A surface that mixes exposed greasy side chains with charged ones poses an awkward chemical problem. A binder has to cover the greasy parts while leaving each charge either a partner or access to water. Our site, on the NFACT RNA-binding domain-containing protein from Coccolithovirus, is such a surface: a helix carrying leucine and phenylalanines among glutamates, bordered by strands and loops.

Target sequence: MRTYTLESNNKVYVGQNARDNEEMVLFFNEFDALWFHIEDESGPHVIVESASATDIKEASRYARGNHIGKCTVMYCNIRELSKNHKCAVGEFITPENYNTVTLKK

The starting binder is an antibody Fv: VH: EVQLVESGAEVKKPGSSVKVSCKASGDSFGSYTISWVRQAPGQGLEWMGGILPIVGKANYAQKFQGRVTITADESTSTAYMELSSLRSEDTAVYYCARGPYYYDDSSGEDRPRAVWGQGTTVTVSS VL: QSALTQPASVSGSLGQSVTISCTGSSSNIGKYGYVSWYQQHPGKAPNLMIYDITRASGVSNRFSGSKSGNTASLTISGLQAEDEADYYCSSFAKGKGYVFGGGTKLTVL

In silico complex, binder last:
Amino acid sequence: MRTYTLESNNKVYVGQNARDNEEMVLFFNEFDALWFHIEDESGPHVIVESASATDIKEASRYARGNHIGKCTVMYCNIRELSKNHKCAVGEFITPENYNTVTLKK
Amino acid sequence: EVQLVESGAEVKKPGSSVKVSCKASGDSFGSYTISWVRQAPGQGLEWMGGILPIVGKANYAQKFQGRVTITADESTSTAYMELSSLRSEDTAVYYCARGPYYYDDSSGEDRPRAVWGQGTTVTVSS
Amino acid sequence: QSALTQPASVSGSLGQSVTISCTGSSSNIGKYGYVSWYQQHPGKAPNLMIYDITRASGVSNRFSGSKSGNTASLTISGLQAEDEADYYCSSFAKGKGYVFGGGTKLTVL
């Protein structure tokens, strides 16, 4: 798990493997945090304890991971994630009404 | 493999404080939660709180809010639980645990595990 | 009172099966689906048996977990004398962190 500092001085947390992703989601469920992930692809889970538009846009860039080019990053309140018996370690079910950020390059 | 070693048994007077340490061996301290769970004699398990050291924040069970402080020191791979204003009903075994669960990918096995400290007996008596 | 309800005791004969229930609510088991089962022998730390419905590392296939709605179950088949222990369920609870059931004492007859 890695930590980065945003321009706002808020922290962003980035999972580096399936175990990190699982631990982050469960821990941050006790707090008011946003969760980010690239849409329809494998990628890092990203968490920030901020809802500001600038922090959201900045955090979404970490969720791109190694994707090159245009992509869509989904985000939601971390408490809206769920898990069923088919989910592997670090996998979660997103709500139907998640938000998105489109990243250019 | 991760192991958790707790500090030794303590005898305390009512109104005092106790601080139990939990030293982790192995890699990745800071990237997993350390939880604290206690068990009074003849009683069930009770979650007190936990910390994710890289975040530097702890969460607490409501019952212990205001009396418990959970901290971690990444440089020594050690978590701490301090319980203040001790009462006789705080007599218990205090466990630290990784999780209460986690997946251990270091062994190549994709199955859940728990790692618990050996427990620290705290006796509160006058 | 625990947010997760377990029977205080259950019993079964050697070689038979027993099921221990754990009933929560829509704010814990019903929402997150995370139920862990722990076995504890006297004087020992708890041992993880099941996370959700997956057996923990080194746990016999005689132990299985299941869940439906707000209720999770631990089933132990082919009961052996060493299965006699206390069993706890645990779940994540919205706004409360982790919670344990009150525990179930299994007696093997």

All the structures and binding outcomes here come from computation, and none has been measured. Heavy-chain residues carry the prefix H:, light-chain residues carry L:, and target residues have no prefix. Numbering runs sequentially along each chain. Each mutant is made from the best design so far and compared with it.

The first mutant swaps H:Thr33 to Arg and H:Arg98 to Glu, and it ranks lower. In CDR-H1, the threonine hydrogen-bonds to Glu23 through both backbone and side chain. Arginine gives that up to reach Phe27 and form a salt bridge with Glu30, while H:Tyr32 settles against Glu23. This may be a poor trade, though the charge reversal at H:98, which has no stable target contact, could also be responsible.

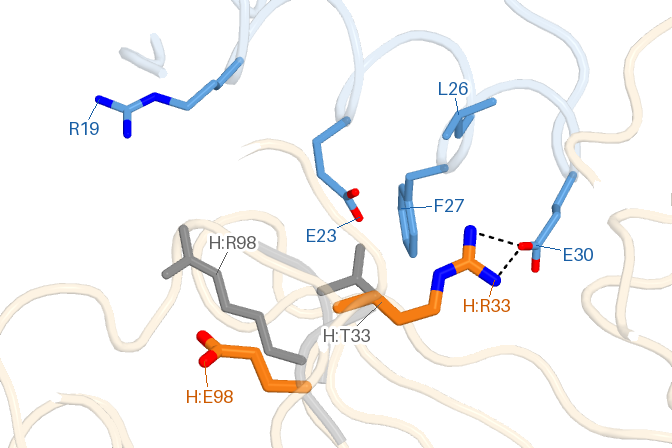
H:Thr33 to Arg and H:Arg98 to Glu, with old side chains in gray, new ones in orange, and target residues Arg19, Glu23, Leu26, Phe27 and Glu30 in blue. In every panel, a dashed line is a polar contact in that particular model; only those that persist from model to model count as bonds in the text.

Swapping H:Asn59 to Leu and L:Asp52 to Leu leaves predicted affinity about the same. The CDR-H2 leucine keeps the asparagine's contact with Glu30 and adds Phe27 and Phe31, while L:52 only grazes His85 either way. The extra greasy contact brings no net benefit, and the starting design stays.

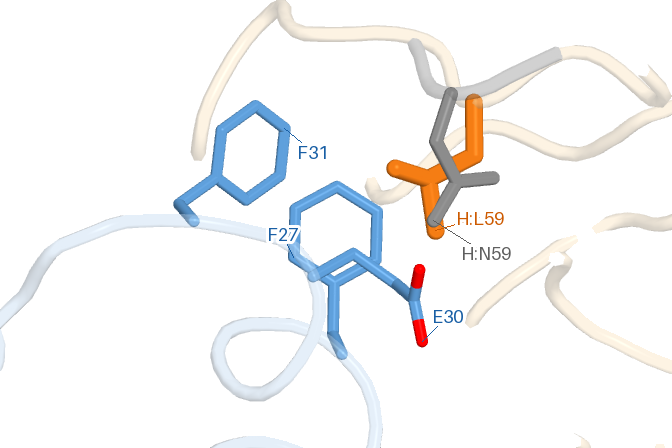
H:Asn59 to Leu beside Phe27, Glu30 and Phe31.

In CDR-H3, H:Arg98 to Tyr with H:Tyr103 to Phe also ranks level with the start. The phenylalanine lies against Arg19 and hydrogen-bonds to it through its backbone, where the tyrosine hardly reached. H:98 still makes no lasting contact, and neither swap is kept.

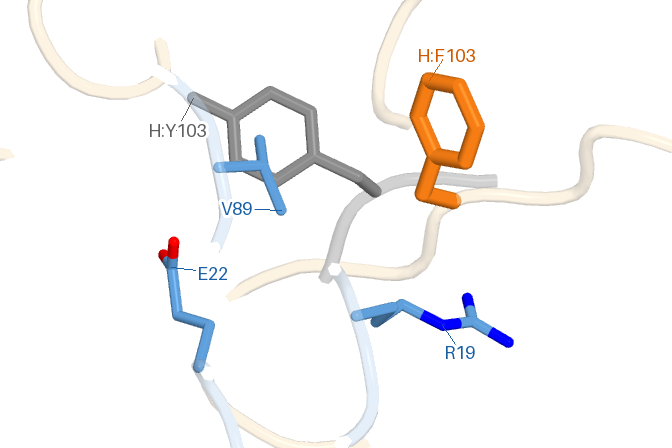
H:Tyr103 to Phe with Arg19, Glu22 and Val89.

With H:Leu52 to Ser and L:Gly95 to Arg, predicted affinity falls sharply. The CDR-H2 leucine covers Met1 and Phe27, which a small polar serine is ill suited to do. The CDR-L3 glycine has no stable contact, but its flexibility may matter to the loop. The mutant cannot be placed reliably on the target, so both explanations are guesses.

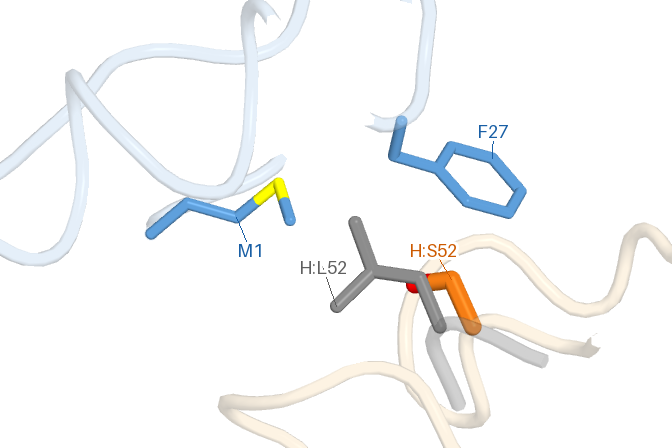
H:Leu52 to Ser near Met1 and Phe27.

Changing H:Tyr32 to Gly and H:Ala58 to Ile is expected to hurt. Both positions are peripheral: H:32 skims Glu23 before and after, and H:58 brushes Phe31, adding Phe27 as isoleucine. Their neighbors shift, however, with H:Val55 losing Phe27 while H:Lys57 and H:Asn59 gain contacts. The contacts alone do not explain the drop.

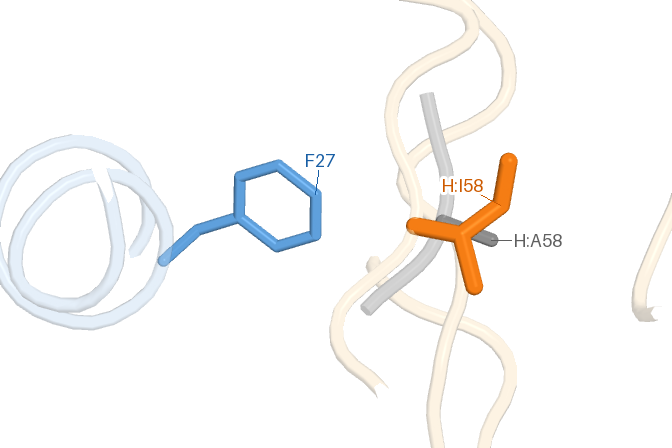
H:Ala58 to Ile next to Phe27.

Pairing H:Tyr101 to His with L:Tyr51 to Arg is predicted to make little difference. The CDR-H3 position grazes Glu23 with either ring. In the light-chain framework, the tyrosine skims Glu22 and Leu26, and arginine adds only a glancing contact with Glu23. A positive charge near two glutamates looks attractive, but no salt bridge forms.

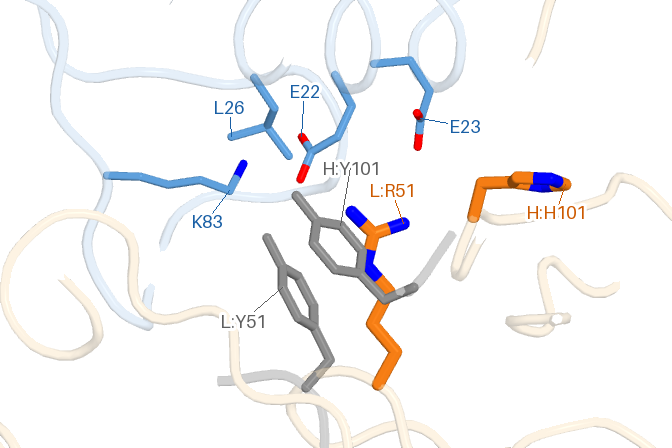
L:Tyr51 to Arg and H:Tyr101 to His with Glu22, Glu23, Leu26 and Lys83.

On its own, H:Ala58 to Leu gives a large predicted loss. The alanine only brushes Phe31, yet with leucine there is no trustworthy bound structure. Together with the isoleucine mutant, this suggests that CDR-H2 has little room for bulk here.

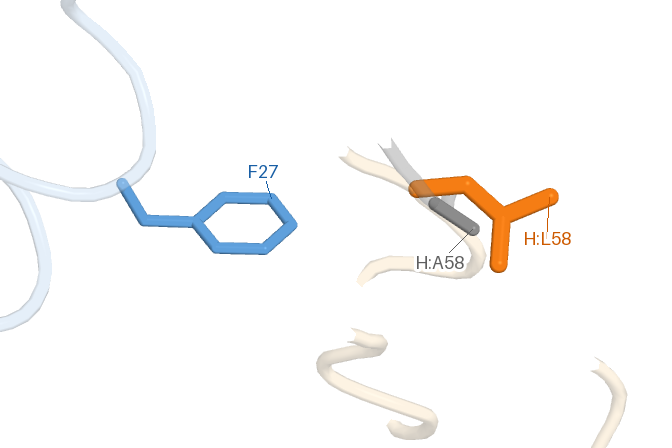
H:Ala58 to Leu near Phe27.

The mutant with L:Tyr32 to Phe and L:Phe92 to Tyr ranks higher and becomes the best design so far. In CDR-L1, removing a hydroxyl trades a hydrogen bond to Asn29 for packing against Leu26, Asn29, Ser82 and the target's own Phe92. In CDR-L3, adding a hydroxyl preserves the ring's contacts with Asn29 and Glu30 and brings hydrogen bonds to Glu30 and the backbone of Leu26. The backbone of L:Gly95 now bonds to Glu30 too. Each ring seems better matched to its surroundings, but the credit cannot be divided between them.

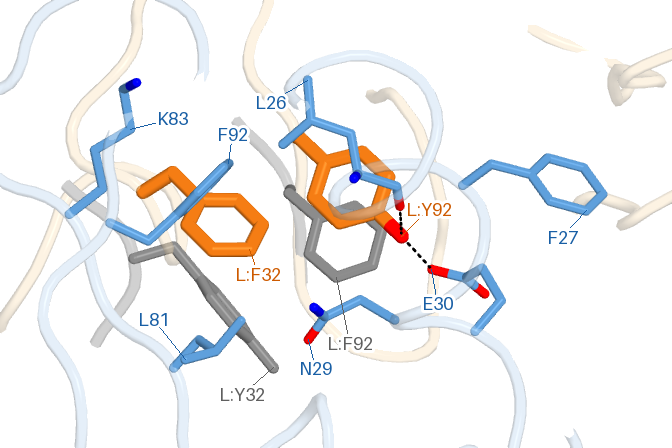
L:Tyr32 to Phe and L:Phe92 to Tyr among target residues Leu26, Asn29, Glu30 and Phe92.

Swapping L:Lys31 to Met leaves the ranking about where it was. The CDR-L1 lysine donates a hydrogen bond to the backbone of Arg79, whereas methionine has no side-chain donor and finds no lasting partner. That bond appears to be worth little, perhaps because water can replace it. The lysine stays.

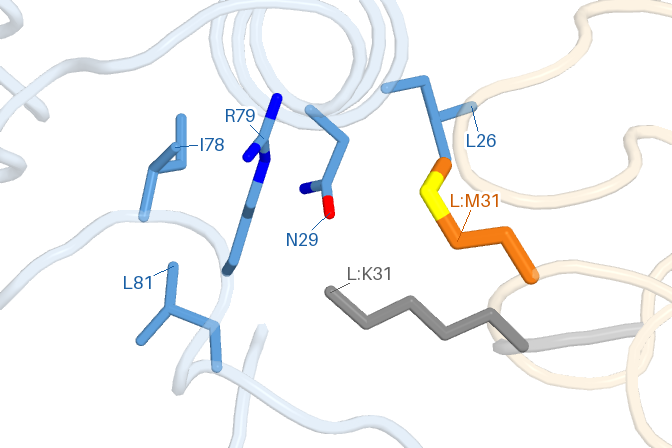
L:Lys31 to Met with Leu26, Asn29, Ile78, Arg79 and Leu81.

Combining H:Lys57 to Ile with H:Asp104 to Trp is predicted to impair binding severely. Isoleucine still rests against Phe31, but it cannot make the lysine's salt bridge to Glu49. Losing that charge pair is a plausible cause. H:104 has no persistent target contact in either form, though a bulky tryptophan could also disturb CDR-H3.

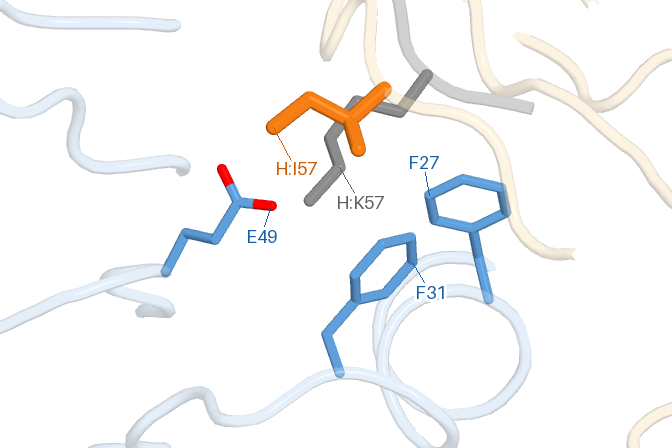
H:Lys57 to Ile beside Phe27, Phe31 and Glu49.

H:Asn59 to Leu, this time with L:Tyr34 to Phe, gives no clear predicted gain or loss. The leucine again adds Phe27 and Phe31 to its contact with Glu30. In CDR-L1, phenylalanine keeps the tyrosine's contact with Lys83 but lets go of Leu26. In both pairings, then, a greasier H:59 has failed to lift the design.

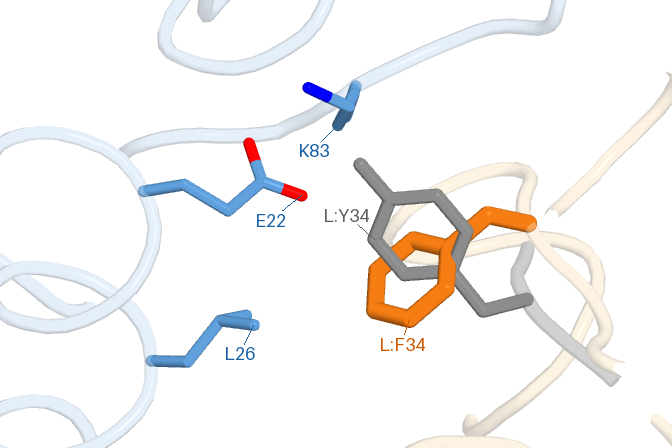
L:Tyr34 to Phe with Glu22, Leu26 and Lys83.

After L:Lys96 to Asn, predicted affinity holds steady. Both side chains merely skim Glu30 from CDR-L3. The lysine makes no salt bridge there, which probably explains why its charge is dispensable.

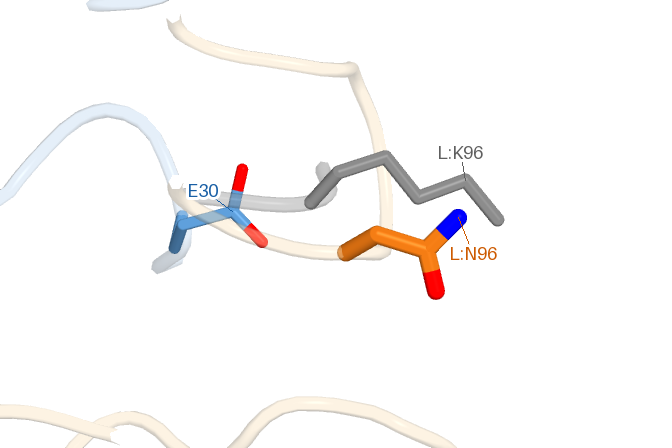
L:Lys96 to Asn near Glu30.

Trimming H:Val55 to Ala is expected neither to help nor to hurt. The CDR-H2 valine touches Tyr13, Phe27 and Phe28, while alanine reaches only Tyr13. Its neighbors may compensate, as H:Ile54 picks up Thr3 and H:Lys57 leans on Glu49. The best design so far retains its valine.

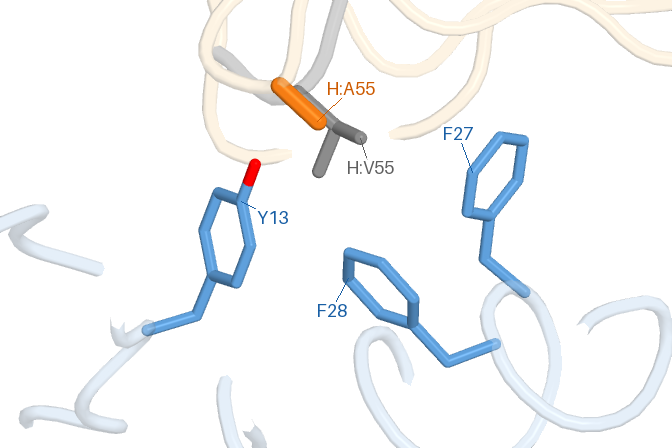
H:Val55 to Ala facing Tyr13, Phe27 and Phe28.

A mutant carrying H:Val55 to Pro and H:Asp104 to Ser ranks far lower. Proline keeps Tyr13 and exchanges the two phenylalanines for Met1, which H:Ile54 loses. Alanine gave up the same phenylalanines harmlessly, so proline's constrained backbone is a likelier problem than the missing packing. H:104 is also a suspect: it still has no stable target contact, but both mutants that replace its aspartate fare very badly.

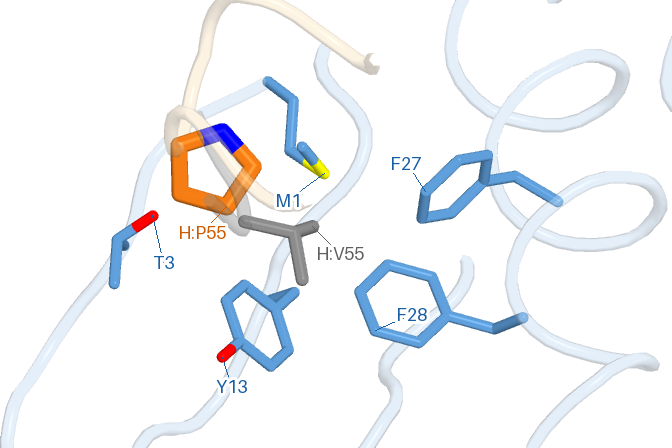
H:Val55 to Pro with Met1, Thr3, Tyr13, Phe27 and Phe28.

When H:Val55 to Ala comes with H:Asp110 to Tyr, predicted affinity rises, and both swaps are carried forward. Alanine again touches only Tyr13. In CDR-H3, where the aspartate had no lasting partner, tyrosine lies along Asn17, Ala18 and Arg19 and hydrogen-bonds to Asn17. CDR-H1 also engages, with H:Ser31 bonding to Arg19 and the backbone of Met1, and H:Tyr32 resting on Arg19. Since alanine alone was neutral, the tyrosine probably drives the gain.

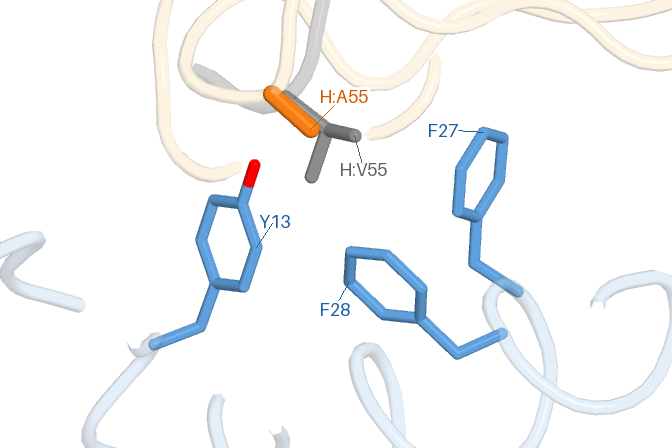
H:Val55 to Ala beside Tyr13, Phe27 and Phe28.

Swapping H:Ala55 to His and L:Lys31 to Glu produces a predicted loss. Histidine adds Phe27, Phe28 and Phe31 to the Tyr13 contact and hydrogen-bonds to Glu49, but H:Lys57 loses its own hold on Phe27 and Phe28. The larger ring may simply be competing with its neighbor. L:31 only grazes Lys83 before and after, though its charge reversal could contribute.

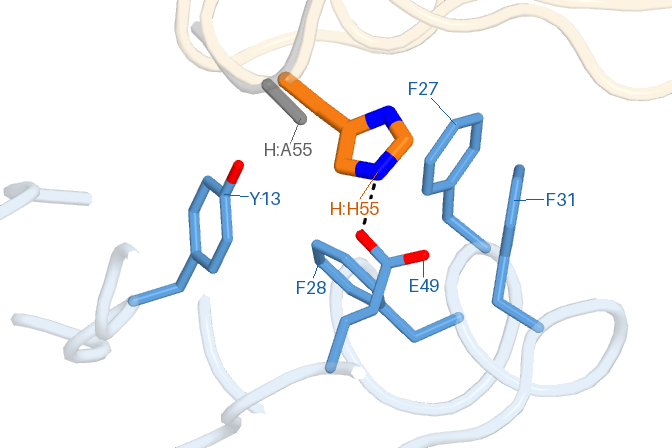
H:Ala55 to His among Tyr13, Phe27, Phe28, Phe31 and Glu49.

The single swap L:Tyr34 to Leu is predicted to improve binding, and it is kept. In this background, the tyrosine lies against Glu22 and Lys83 and hydrogen-bonds to both. Leucine gives up those bonds and sits against Leu26 and Lys83. Nearby, L:Lys31 regains its bond to the Arg79 backbone, while L:Tyr92 loses its bond to Glu30. A compact aliphatic side chain may fit Leu26 better than a ring, consistent with phenylalanine missing that contact earlier.

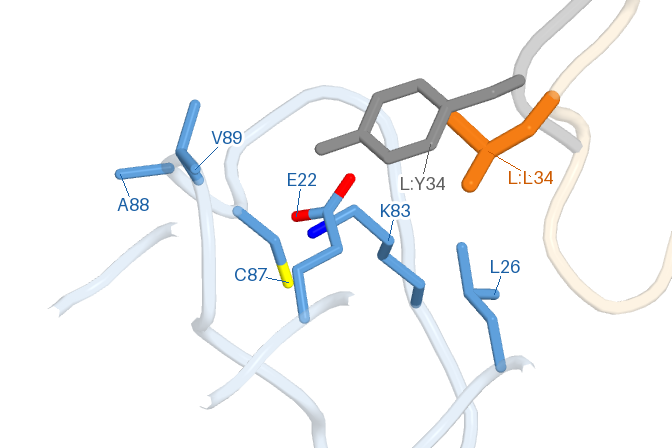
L:Tyr34 to Leu with Glu22, Leu26, Lys83 and Val89.

Changing H:Tyr102 to Phe and L:Phe32 to His is expected to hurt a great deal. The CDR-L1 phenylalanine nestles among Leu26, Asn29, Ser82, Lys83 and Phe92, whereas the more polar histidine manages only a brush with Lys83. In CDR-H3, phenylalanine keeps Val89 but loses the tyrosine's contact with Glu22. The vacated patch around L:32 looks like the main cause, although neither swap is tested alone.

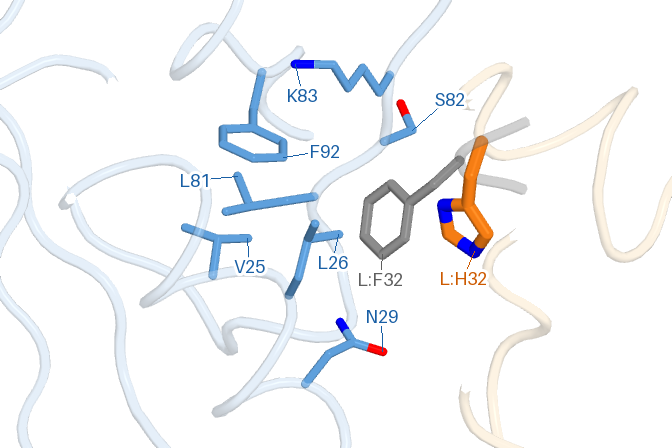
L:Phe32 to His among target residues Leu26, Asn29, Ser82, Lys83 and Phe92.

The best design overall carries H:Val55 to Ala, H:Asp110 to Tyr, L:Tyr32 to Phe, L:Tyr34 to Leu and L:Phe92 to Tyr. It ranks far higher than the start, and its interface is predicted with confidence.

Final sequence: VH: EVQLVESGAEVKKPGSSVKVSCKASGDSFGSYTISWVRQAPGQGLEWMGGILPIAGKANYAQKFQGRVTITADESTSTAYMELSSLRSEDTAVYYCARGPYYYDDSSGEYRPRAVWGQGTTVTVSS VL: QSALTQPASVSGSLGQSVTISCTGSSSNIGKFGLVSWYQQHPGKAPNLMIYDITRASGVSNRFSGSKSGNTASLTISGLQAEDEADYYCSSYAKGKGYVFGGGTKLTVL

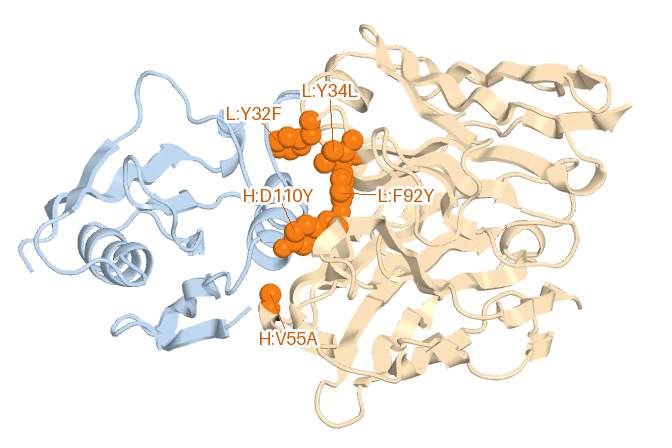
The whole final complex, with the target in pale blue, the binder in pale orange, and side chains that differ from the start as orange spheres.

What the predictions favor is well-fitted hydrophobic cover for the helix. On the light chain, that means phenylalanine at L:32, leucine at L:34 and tyrosine at L:92, all gathered around Leu26. On the heavy chain, H:Leu52 covers Met1, Phe27 and Phe28, H:Ile54 lies along the target's first residues, and H:Tyr102 meets Glu22 and Val89. Tyrosine also appears favored at H:110, although its contacts around Asn17 are not among the final model's main ones.

Around that core, the favored designs give the glutamates polar partners: H:Thr33 for Glu23, the backbone of L:Gly95 for Glu30, and the positive charge of H:Lys57 for Glu49. They also keep CDR-H2 uncrowded, with alanine or valine at H:55 and alanine at H:58.

The clearest thing to avoid is bulk at H:58. Paired swaps also warn, less conclusively, against polar replacements at H:52 and L:32, arginine at H:33, proline or histidine at H:55, and removing H:Lys57 or H:Asp104. Extra contact at H:59 or H:103 brings no evident reward, so the predictions favor side chains that fit their patch and leave their neighbors in place over ones that simply touch more of the target.